User: A proline in an exposed loop marks this site on a Rhizobiaceae response regulator, the target of a 65-residue minibinder.

Target: MYSRTVLVVDDEPLIRMLLMEALEDEGFHVLEASNVLEAVVVFGTHDIDALVTDVDMPGPLNGFDLVDLVAKQGRRIAIVVTSGRHLGGDRVLPSSSKFLPKPYLISEVVEALAEVVPIETSLAS

Starting binder: SARLRRTRRLYMAAREHIEARQAARAAAGEGGEEVEELERLEDEFLEVLYEVWMEAVREWERANQ

Backbone model:
Amino acid sequence: MYSRTVLVVDDEPLIRMLLMEALEDEGFHVLEASNVLEAVVVFGTHDIDALVTDVDMPGPLNGFDLVDLVAKQGRRIAIVVTSGRHLGGDRVLPSSSKFLPKPYLISEVVEALAEVVPIETSLAS
Amino acid sequence: SARLRRTRRLYMAAREHIEARQAARAAAGEGGEEVEELERLEDEFLEVLYEVWMEAVREWERANQ
């Protein structure tokens, strides 16, 4: 089984560390970023299979903006969005994504990610 | 290359996204110093992504010399 690469995006260093450790224990290769700009740069320069992102981060764009940008990339990326805010009835996430409100257990993130990892890979042929 | 395609797509998507945000603010009549600062930061965001794309172009060119 090939290792899947997950990008973890959260401005809290302890949360990133805990998620990284848990995901690495599950066999993922983990990259990290602390804001949307860093996340997009990592996404552009590495092959990313999944994204775990918080919503509220410093900068002009937030985690919902990041999800929108990632969803437009022409391949399916598994997405888990974590937030201390309730989602509200008017925010729509892409079909390959899951919302996980805080407080959450680290195991819930791992489980959510496993449920949304794409079965089908876009063929570049 | 995959990196070249990814970085180009990211820049184009980000430009489209930010242009839509700026157009929506203009249509809503939003303005002032706070909006100007926000749009400056959005433009800076795009400049960084453009340079990432150009870096990928330069890497491709070197690999194909």
């Amino acid at each position: 089984m090939y290792s899947r690469t997950v990008l973890v995006v959260d401005d809290e260093p302890l949360i990133r560390m805990l998620l990284m450790e848990a995901l690495e224990d599950e066999g993922f290769h983990v990259l990290e970023a602390s804001n949307v700009l860093e996340a997009v740069v990592v996404f552009g320069t590495h092959d990313i299979d999944a994204l775990v992102t918080d919503v509220d981060m410093p900068g002009p764009l937030n985690g919902f903006d990041l999800v929108d940008l990632v969803a437009k990339q022409g391949r399916r990326i598994a997405i888990v969005v974590t937030s201390g805010r309730h989602l509200g009835g008017d925010r729509v996430l892409p079909s390959s994504s899951k919302f996980l409100p805080k407080p959450y257990l680290i195991s819930e993130v791992v489980e959510a990610l496993a449920e949304v990892v794409p079965i089908e890979t876009s063929l570049a042929s | 290359s995959a990196r070249l395609r990814r970085t180009r797509r990211l820049y184009m998507a980000a430009r489209e996204h930010i242009e839509a945000r700026q157009a929506a603010r203009a249509a809503a009549g939003e303005g002032g110093e706070e909006v100007e600062e926000l749009e400056r930061l959005e433009d800076e965001f795009l400049e960084v992504l453009y340079e990432v794309w150009m870096e990928a172009v330069r890497e491709w060119e070197r690999a194909n010399q």

How do they meet?

Model: The binder's second helix covers that proline, target Pro60, and a hydrophobic patch around target Leu37. Its first helix runs from target Thr45 to Asp65. All structures and binding changes here are computed, not measured in a lab.

User: Binder Thr7 rests on target Gly44, and binder Ile18 grazes target Leu61. True or false: T7H with I18Q strengthens predicted binding.

Model: False; predicted binding gets far weaker, so the start stays. The mutant has no reliable placement on the target, and neither mutation can be blamed alone.

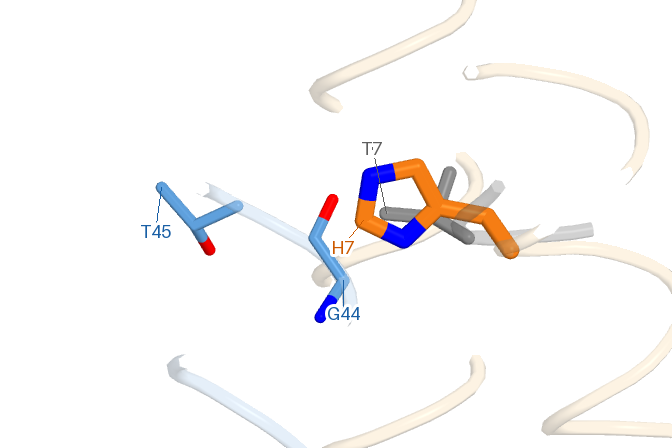
T7H near target Gly44 and Thr45, with the old side chain gray, the new one orange and target residues blue. Throughout, dashed lines are the polar contacts of just the one model drawn; the text counts only contacts that most of the models share.

User: Binder Arg3 touches target Thr45 and hydrogen-bonds to its backbone. Were the binder to carry R3M, how would it fare?

Model: Likely better than the start, so R3M is carried forward. Methionine keeps the contact without the hydrogen bond, suggesting that nonpolar packing is enough here.

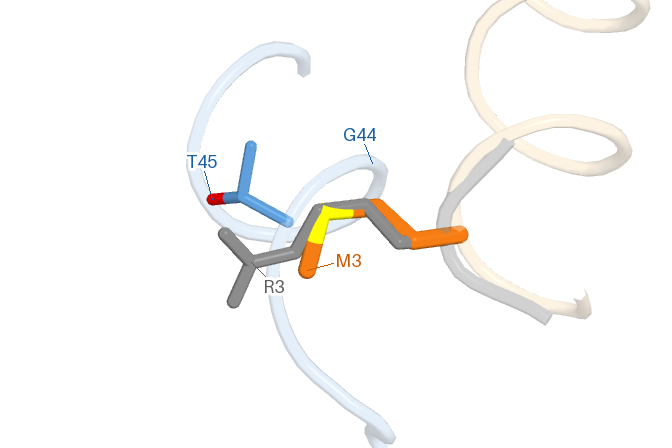
R3M beside target Gly44 and Thr45.

User: Binder Ile18 now lies against target Leu61. My colleague expects I18V to bind more poorly than the best design so far. Is that true?

Model: Yes, the prediction agrees. Valine makes no lasting contact, and binder Ala14 loses target Leu69. The shorter side chain probably cannot reach Leu61.

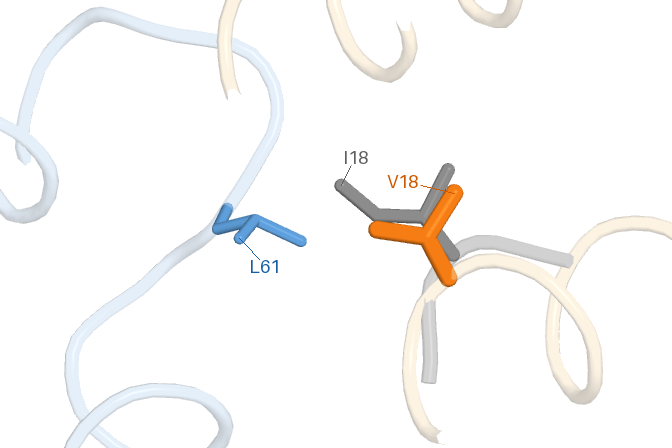
I18V beside target Leu61.

User: Statement: T7A, at the binder threonine resting on target Gly44, would impair recognition. True?

Model: True, predicted recognition is greatly impaired. Alanine has no stable contact, and binder Glu42 loses target Pro60. Glycine offers no side chain, so the binder may need more reach than alanine provides.

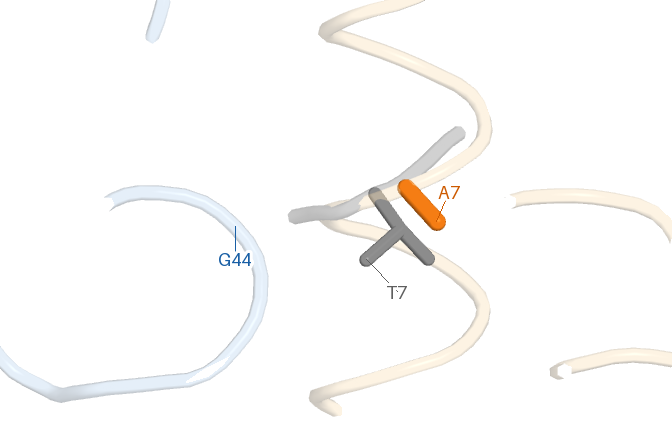
T7A beside target Gly44.

User: I'm deciding whether to order R9G. Binder Arg9 hydrogen-bonds to the backbone of target Lys72 and touches target Gln73. Better or worse?

Model: Better; predicted binding improves, and R9G joins R3M. Glycine only brushes Gln73, while binder Phe45 gains target Pro60. The helices may settle differently, though the local contacts don't explain the gain.

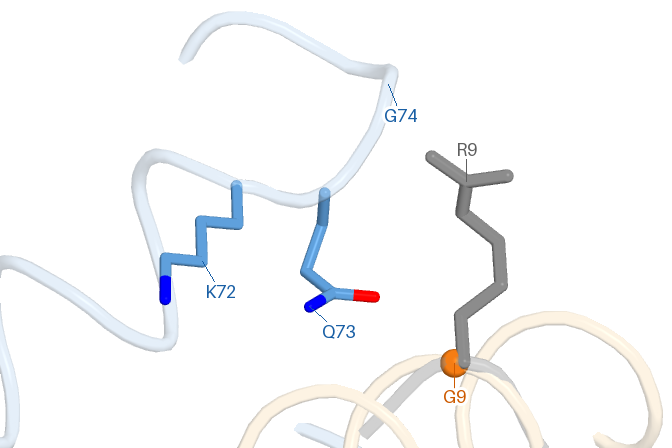
R9G near target Lys72, Gln73 and Gly74.

User: Binder Phe45 contacts target Val36, Leu37, Pro60 and Leu61, and binder Val48 also meets Leu37. True or false: F45W with V48I strengthens predicted binding.

Model: False; it gets much weaker in the prediction. Both keep their partners, and tryptophan adds target Gly59. The extra bulk may crowd this patch, but neither mutation is isolated.

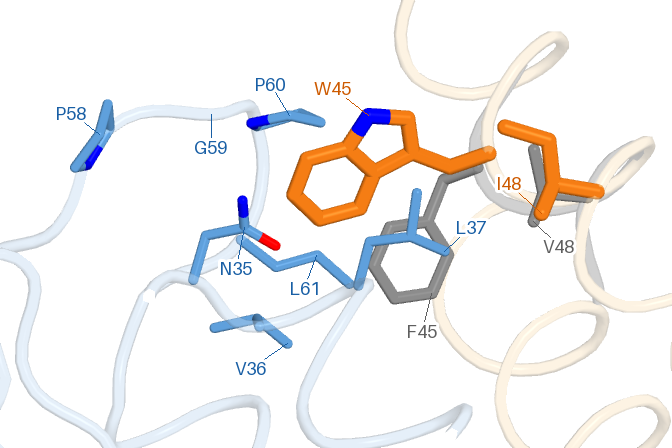
F45W and V48I near target Val36, Leu37, Gly59, Pro60 and Leu61.

User: Binder Arg6 hydrogen-bonds to the backbone of target Gly44 and His46, and binder Arg21 forms a salt bridge with target Asp65. How would R6E with R21N fare?

Model: Likely worse than the best design so far. Glutamate touches Gly44 without those hydrogen bonds, asparagine holds no contact, and binder His17 loses target Leu69. Losing either arginine's polar interactions could be responsible.

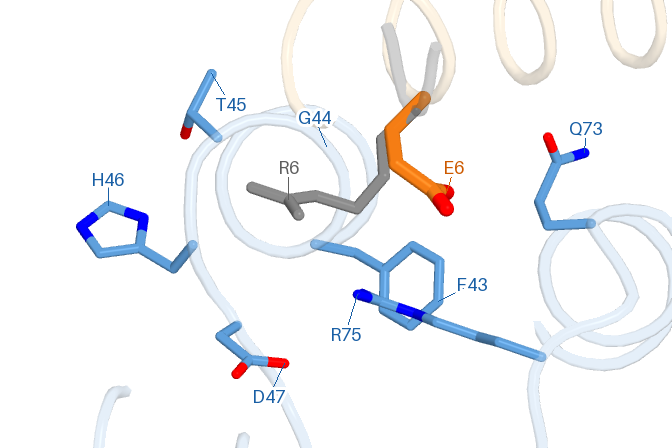
R6E near target Gly44, His46 and Asp47.

User: My colleague expects weaker binding from R6Y, which replaces that same backbone-binding arginine. Do you agree?

Model: Yes, modelled binding is far weaker. Tyrosine lies against target Phe43, Gln73 and Arg75 instead, and first-helix contacts with target Thr45, Lys72 and Leu69 drop away. It probably cannot replace arginine's several hydrogen-bond donors.

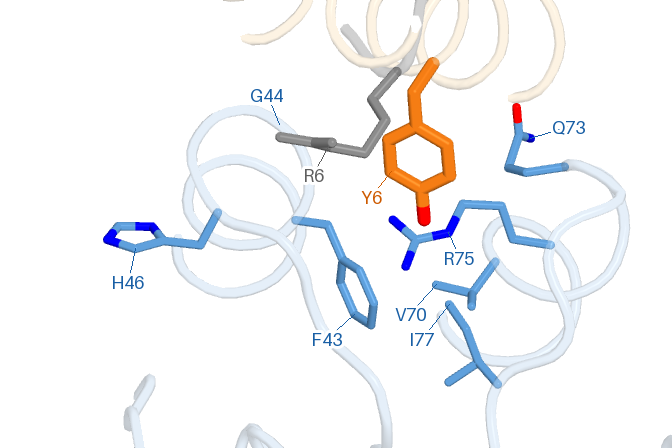
R6Y near target Phe43, Gln73 and Arg75.

User: Binder Leu10 sits among target Val40, Phe43 and Gln73, and binder Ala13 touches target Lys72. Statement: L10W with A13S would impair recognition. True?

Model: Not true; predicted recognition stays steady, and the pair is not adopted. Tryptophan adds target Gly44, Leu69 and Val70, serine trades Lys72 for a hydrogen bond to Gln73, and binder Ala14 loses Leu69. Gains and losses may cancel.

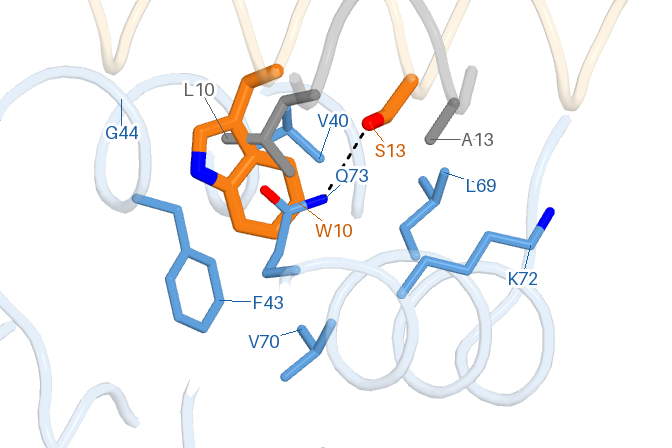
L10W and A13S near target Val40, Phe43, Leu69, Lys72 and Gln73.

User: Binder Met3 touches target Thr45, and binder Leu10 still meets target Val40, Phe43 and Gln73. If I order M3V with L10W, should I expect better or worse?

Model: Better; computed binding improves, and both are kept. Valine retains Thr45, while tryptophan adds target Leu69 and Val70, although binder Ala14 loses Leu69. Binder Arg6, Glu16 and Arg21 gain contacts with target His46, Lys72 and Leu61, respectively. Fuller hydrophobic packing plausibly helps, but the credit belongs to the pair.

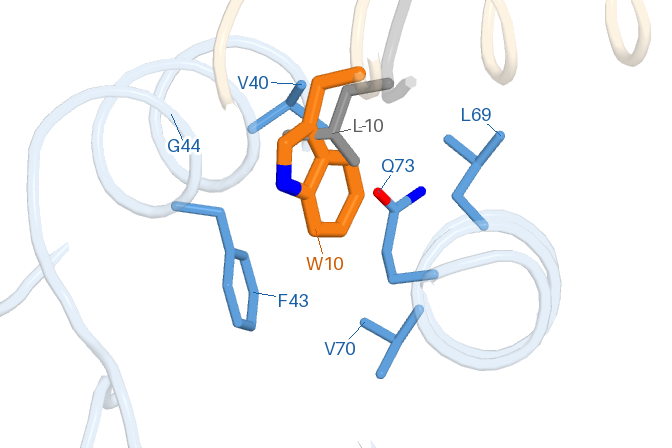
L10W among target Val40, Phe43, Leu69, Val70 and Gln73.

User: Binder Ala14 skims target Leu69, and binder Ile18 meets target Leu61. True or false: A14Y with I18W strengthens predicted binding.

Model: False; predicted binding falls sharply, and no dependable arrangement emerges. Two large rings may not fit along this part of the helix.

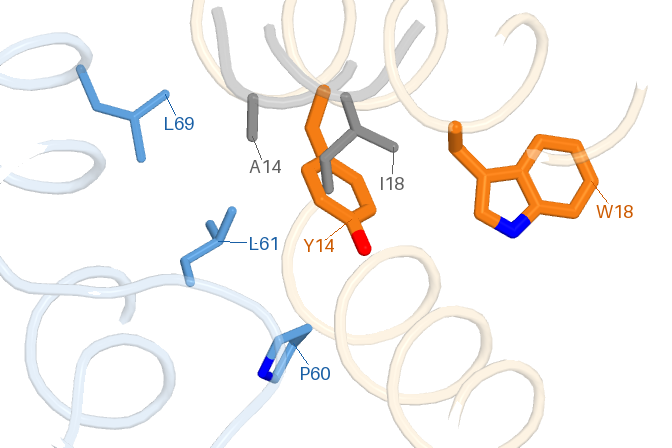
A14Y and I18W near target Pro60, Leu61 and Leu69.

User: Binder Glu42 and Phe45 share target Pro60, and Phe45 also covers target Val36, Leu37 and Leu61. How would a mutant carrying E42A and F45Y fare?

Model: Likely worse than the best design so far. Alanine still touches Pro60, but tyrosine loses Val36 and Leu61, and contacts with target Thr45 and Lys72 disappear. A hydroxyl may suit this hydrophobic patch poorly, though E42A could contribute.

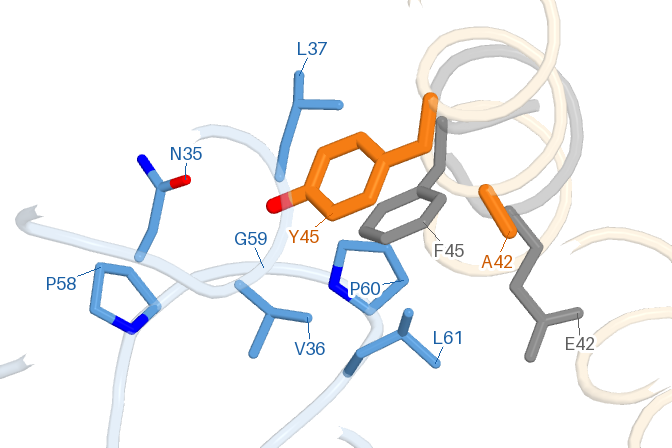
F45Y and E42A near target Val36, Leu37, Pro60 and Leu61.

User: Binder Arg6 holds target Gly44 and His46, while binder Phe45 covers that hydrophobic patch. Is my colleague right to expect poorer binding from R6L with F45L?

Model: Yes, far poorer by prediction. The complex is too uncertain for its contacts to be read. Losing the hydrogen-bond donors, the aromatic ring or both could explain it.

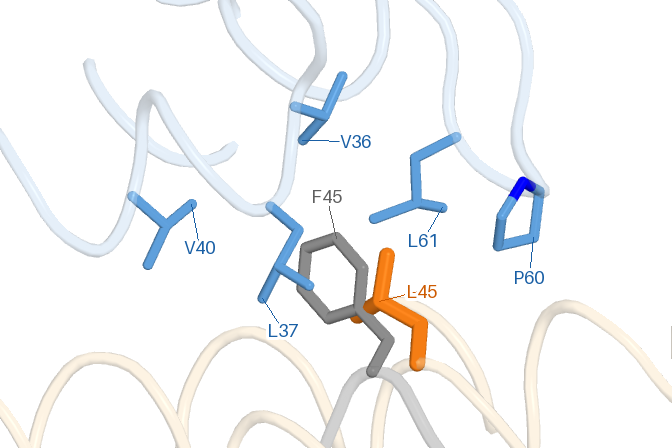
F45L near target Val36, Leu37, Val40, Pro60 and Leu61.

User: Binder Thr7 touches target Gly44, and binder Leu38 touches target Pro60. Statement: T7H with L38Y would impair recognition. True?

Model: Not true; modelled recognition holds steady, and neither is adopted. Both keep their partners, and tyrosine hydrogen-bonds to the Pro60 backbone as binder Arg21 loses that bond. Histidine is tolerable here, hinting that the earlier drop with T7H involves I18Q or the different background.

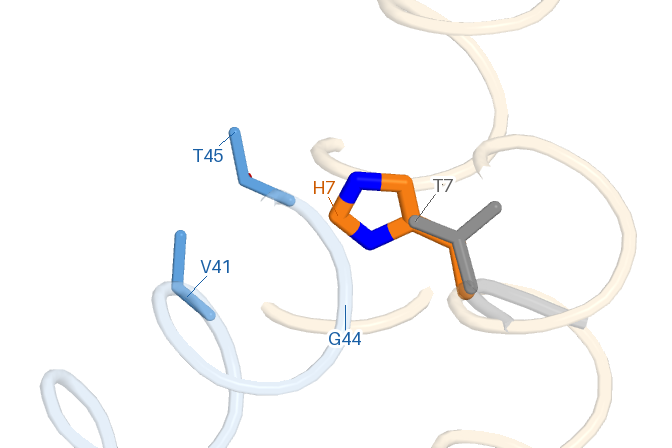
T7H near target Val41, Gly44 and Thr45.

User: Binder Arg21 pairs with target Asp65, touches Leu61 and bonds to the backbone of Pro60, a residue binder Glu42 also contacts. I'm considering ordering R21K with E42N. Better or worse?

Model: Worse; predicted binding drops. Lysine keeps only the salt bridge, and asparagine stays on Pro60. Binder Phe45 loses Pro60, and binder Glu16 loses target Lys72. Charge alone may not replace arginine, though the mutations aren't separated.

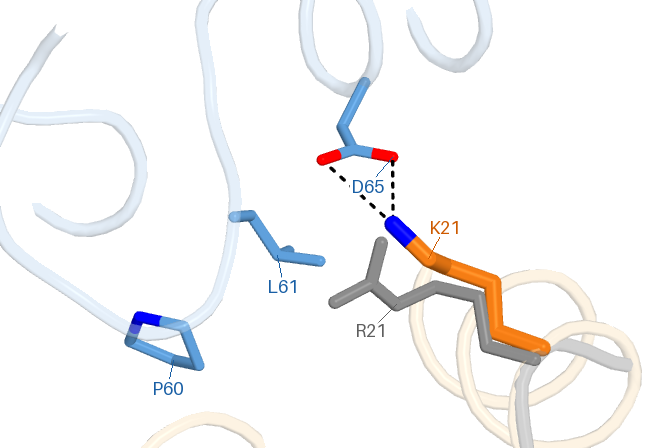
R21K near target Pro60, Leu61 and Asp65.

User: True or false: R6L alone, replacing the binder arginine bonded to target Gly44 and His46, strengthens predicted binding.

Model: False; computed binding gets far weaker. Leucine touches only Gly44, and packing against target Thr45 and Lys72 is lost. The hydrogen bonds probably anchor this end of the helix.

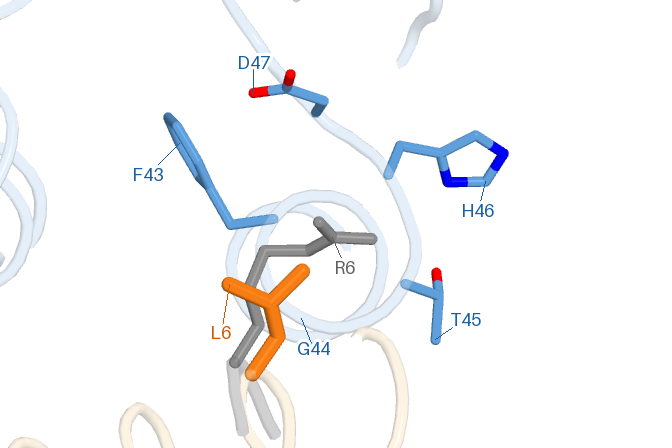
R6L near target Gly44, Thr45 and His46.

User: Binder Glu16 forms a salt bridge with target Lys72. Were the binder to carry E16M, how would it fare?

Model: Likely on par with the best design so far, which stays. Methionine finds no lasting partner, and binder Ala13 loses Lys72. The bridge seems to add little, perhaps because water competes for it.

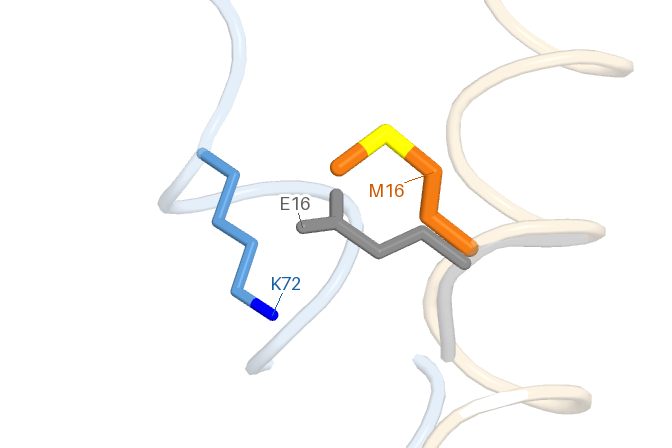
E16M beside target Lys72.

User: Binder Arg6 bonds to target Gly44 and His46, and binder Trp10 contacts target Val40, Phe43, Leu69, Val70 and Gln73. My colleague expects R6S with W10H to bind more poorly. Your opinion?

Model: Your colleague matches the prediction, which is much weaker binding. No trustworthy placement emerges. Serine is probably too short for those bonds, and histidine is smaller and more polar than tryptophan, so either could matter.

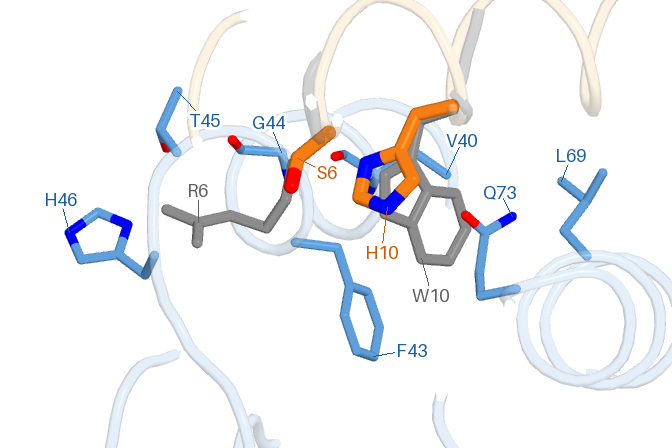
W10H and R6S laid onto the earlier design's pose, near target Val40, Phe43, Gly44, His46 and Leu69.

User: Which design is best overall?

Model: The one carrying R3V, R9G and L10W relative to the start. It is predicted to bind far better, with a confidently modelled interface.

Its sequence: SAVLRRTRGWYMAAREHIEARQAARAAAGEGGEEVEELERLEDEFLEVLYEVWMEAVREWERANQ

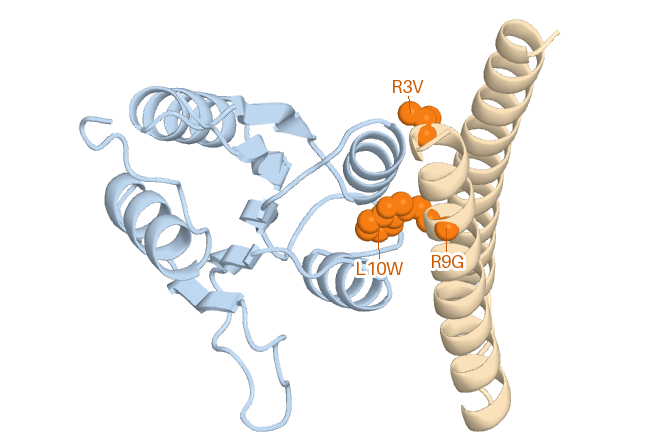
The final complex, with the target pale blue, the binder pale orange and side chains that differ from the start as orange spheres.

User: What does this target want from a binder?

Model: The predictions favor two arginines flanking a hydrophobic center. Binder Arg6 donates hydrogen bonds to the backbone of target Gly44 and His46. Binder Arg21, supported only by paired mutations, engages target Pro60 and joins binder His17 at target Asp65.

Between them, the favored binder has tryptophan at 10 against target Phe43 and Leu69, isoleucine at 18 reaching target Leu61, and phenylalanine at 45 spanning target Leu37 and Pro60. It also has a nonpolar residue at 3, enough side chain at 7 to reach target Gly44, and glycine rather than arginine at 9. The charge at 16 appears optional.

The predictions argue against replacing binder Arg6 or shortening positions 7 and 18. Less directly, they disfavor swapping binder Phe45 or placing large rings at both 14 and 18.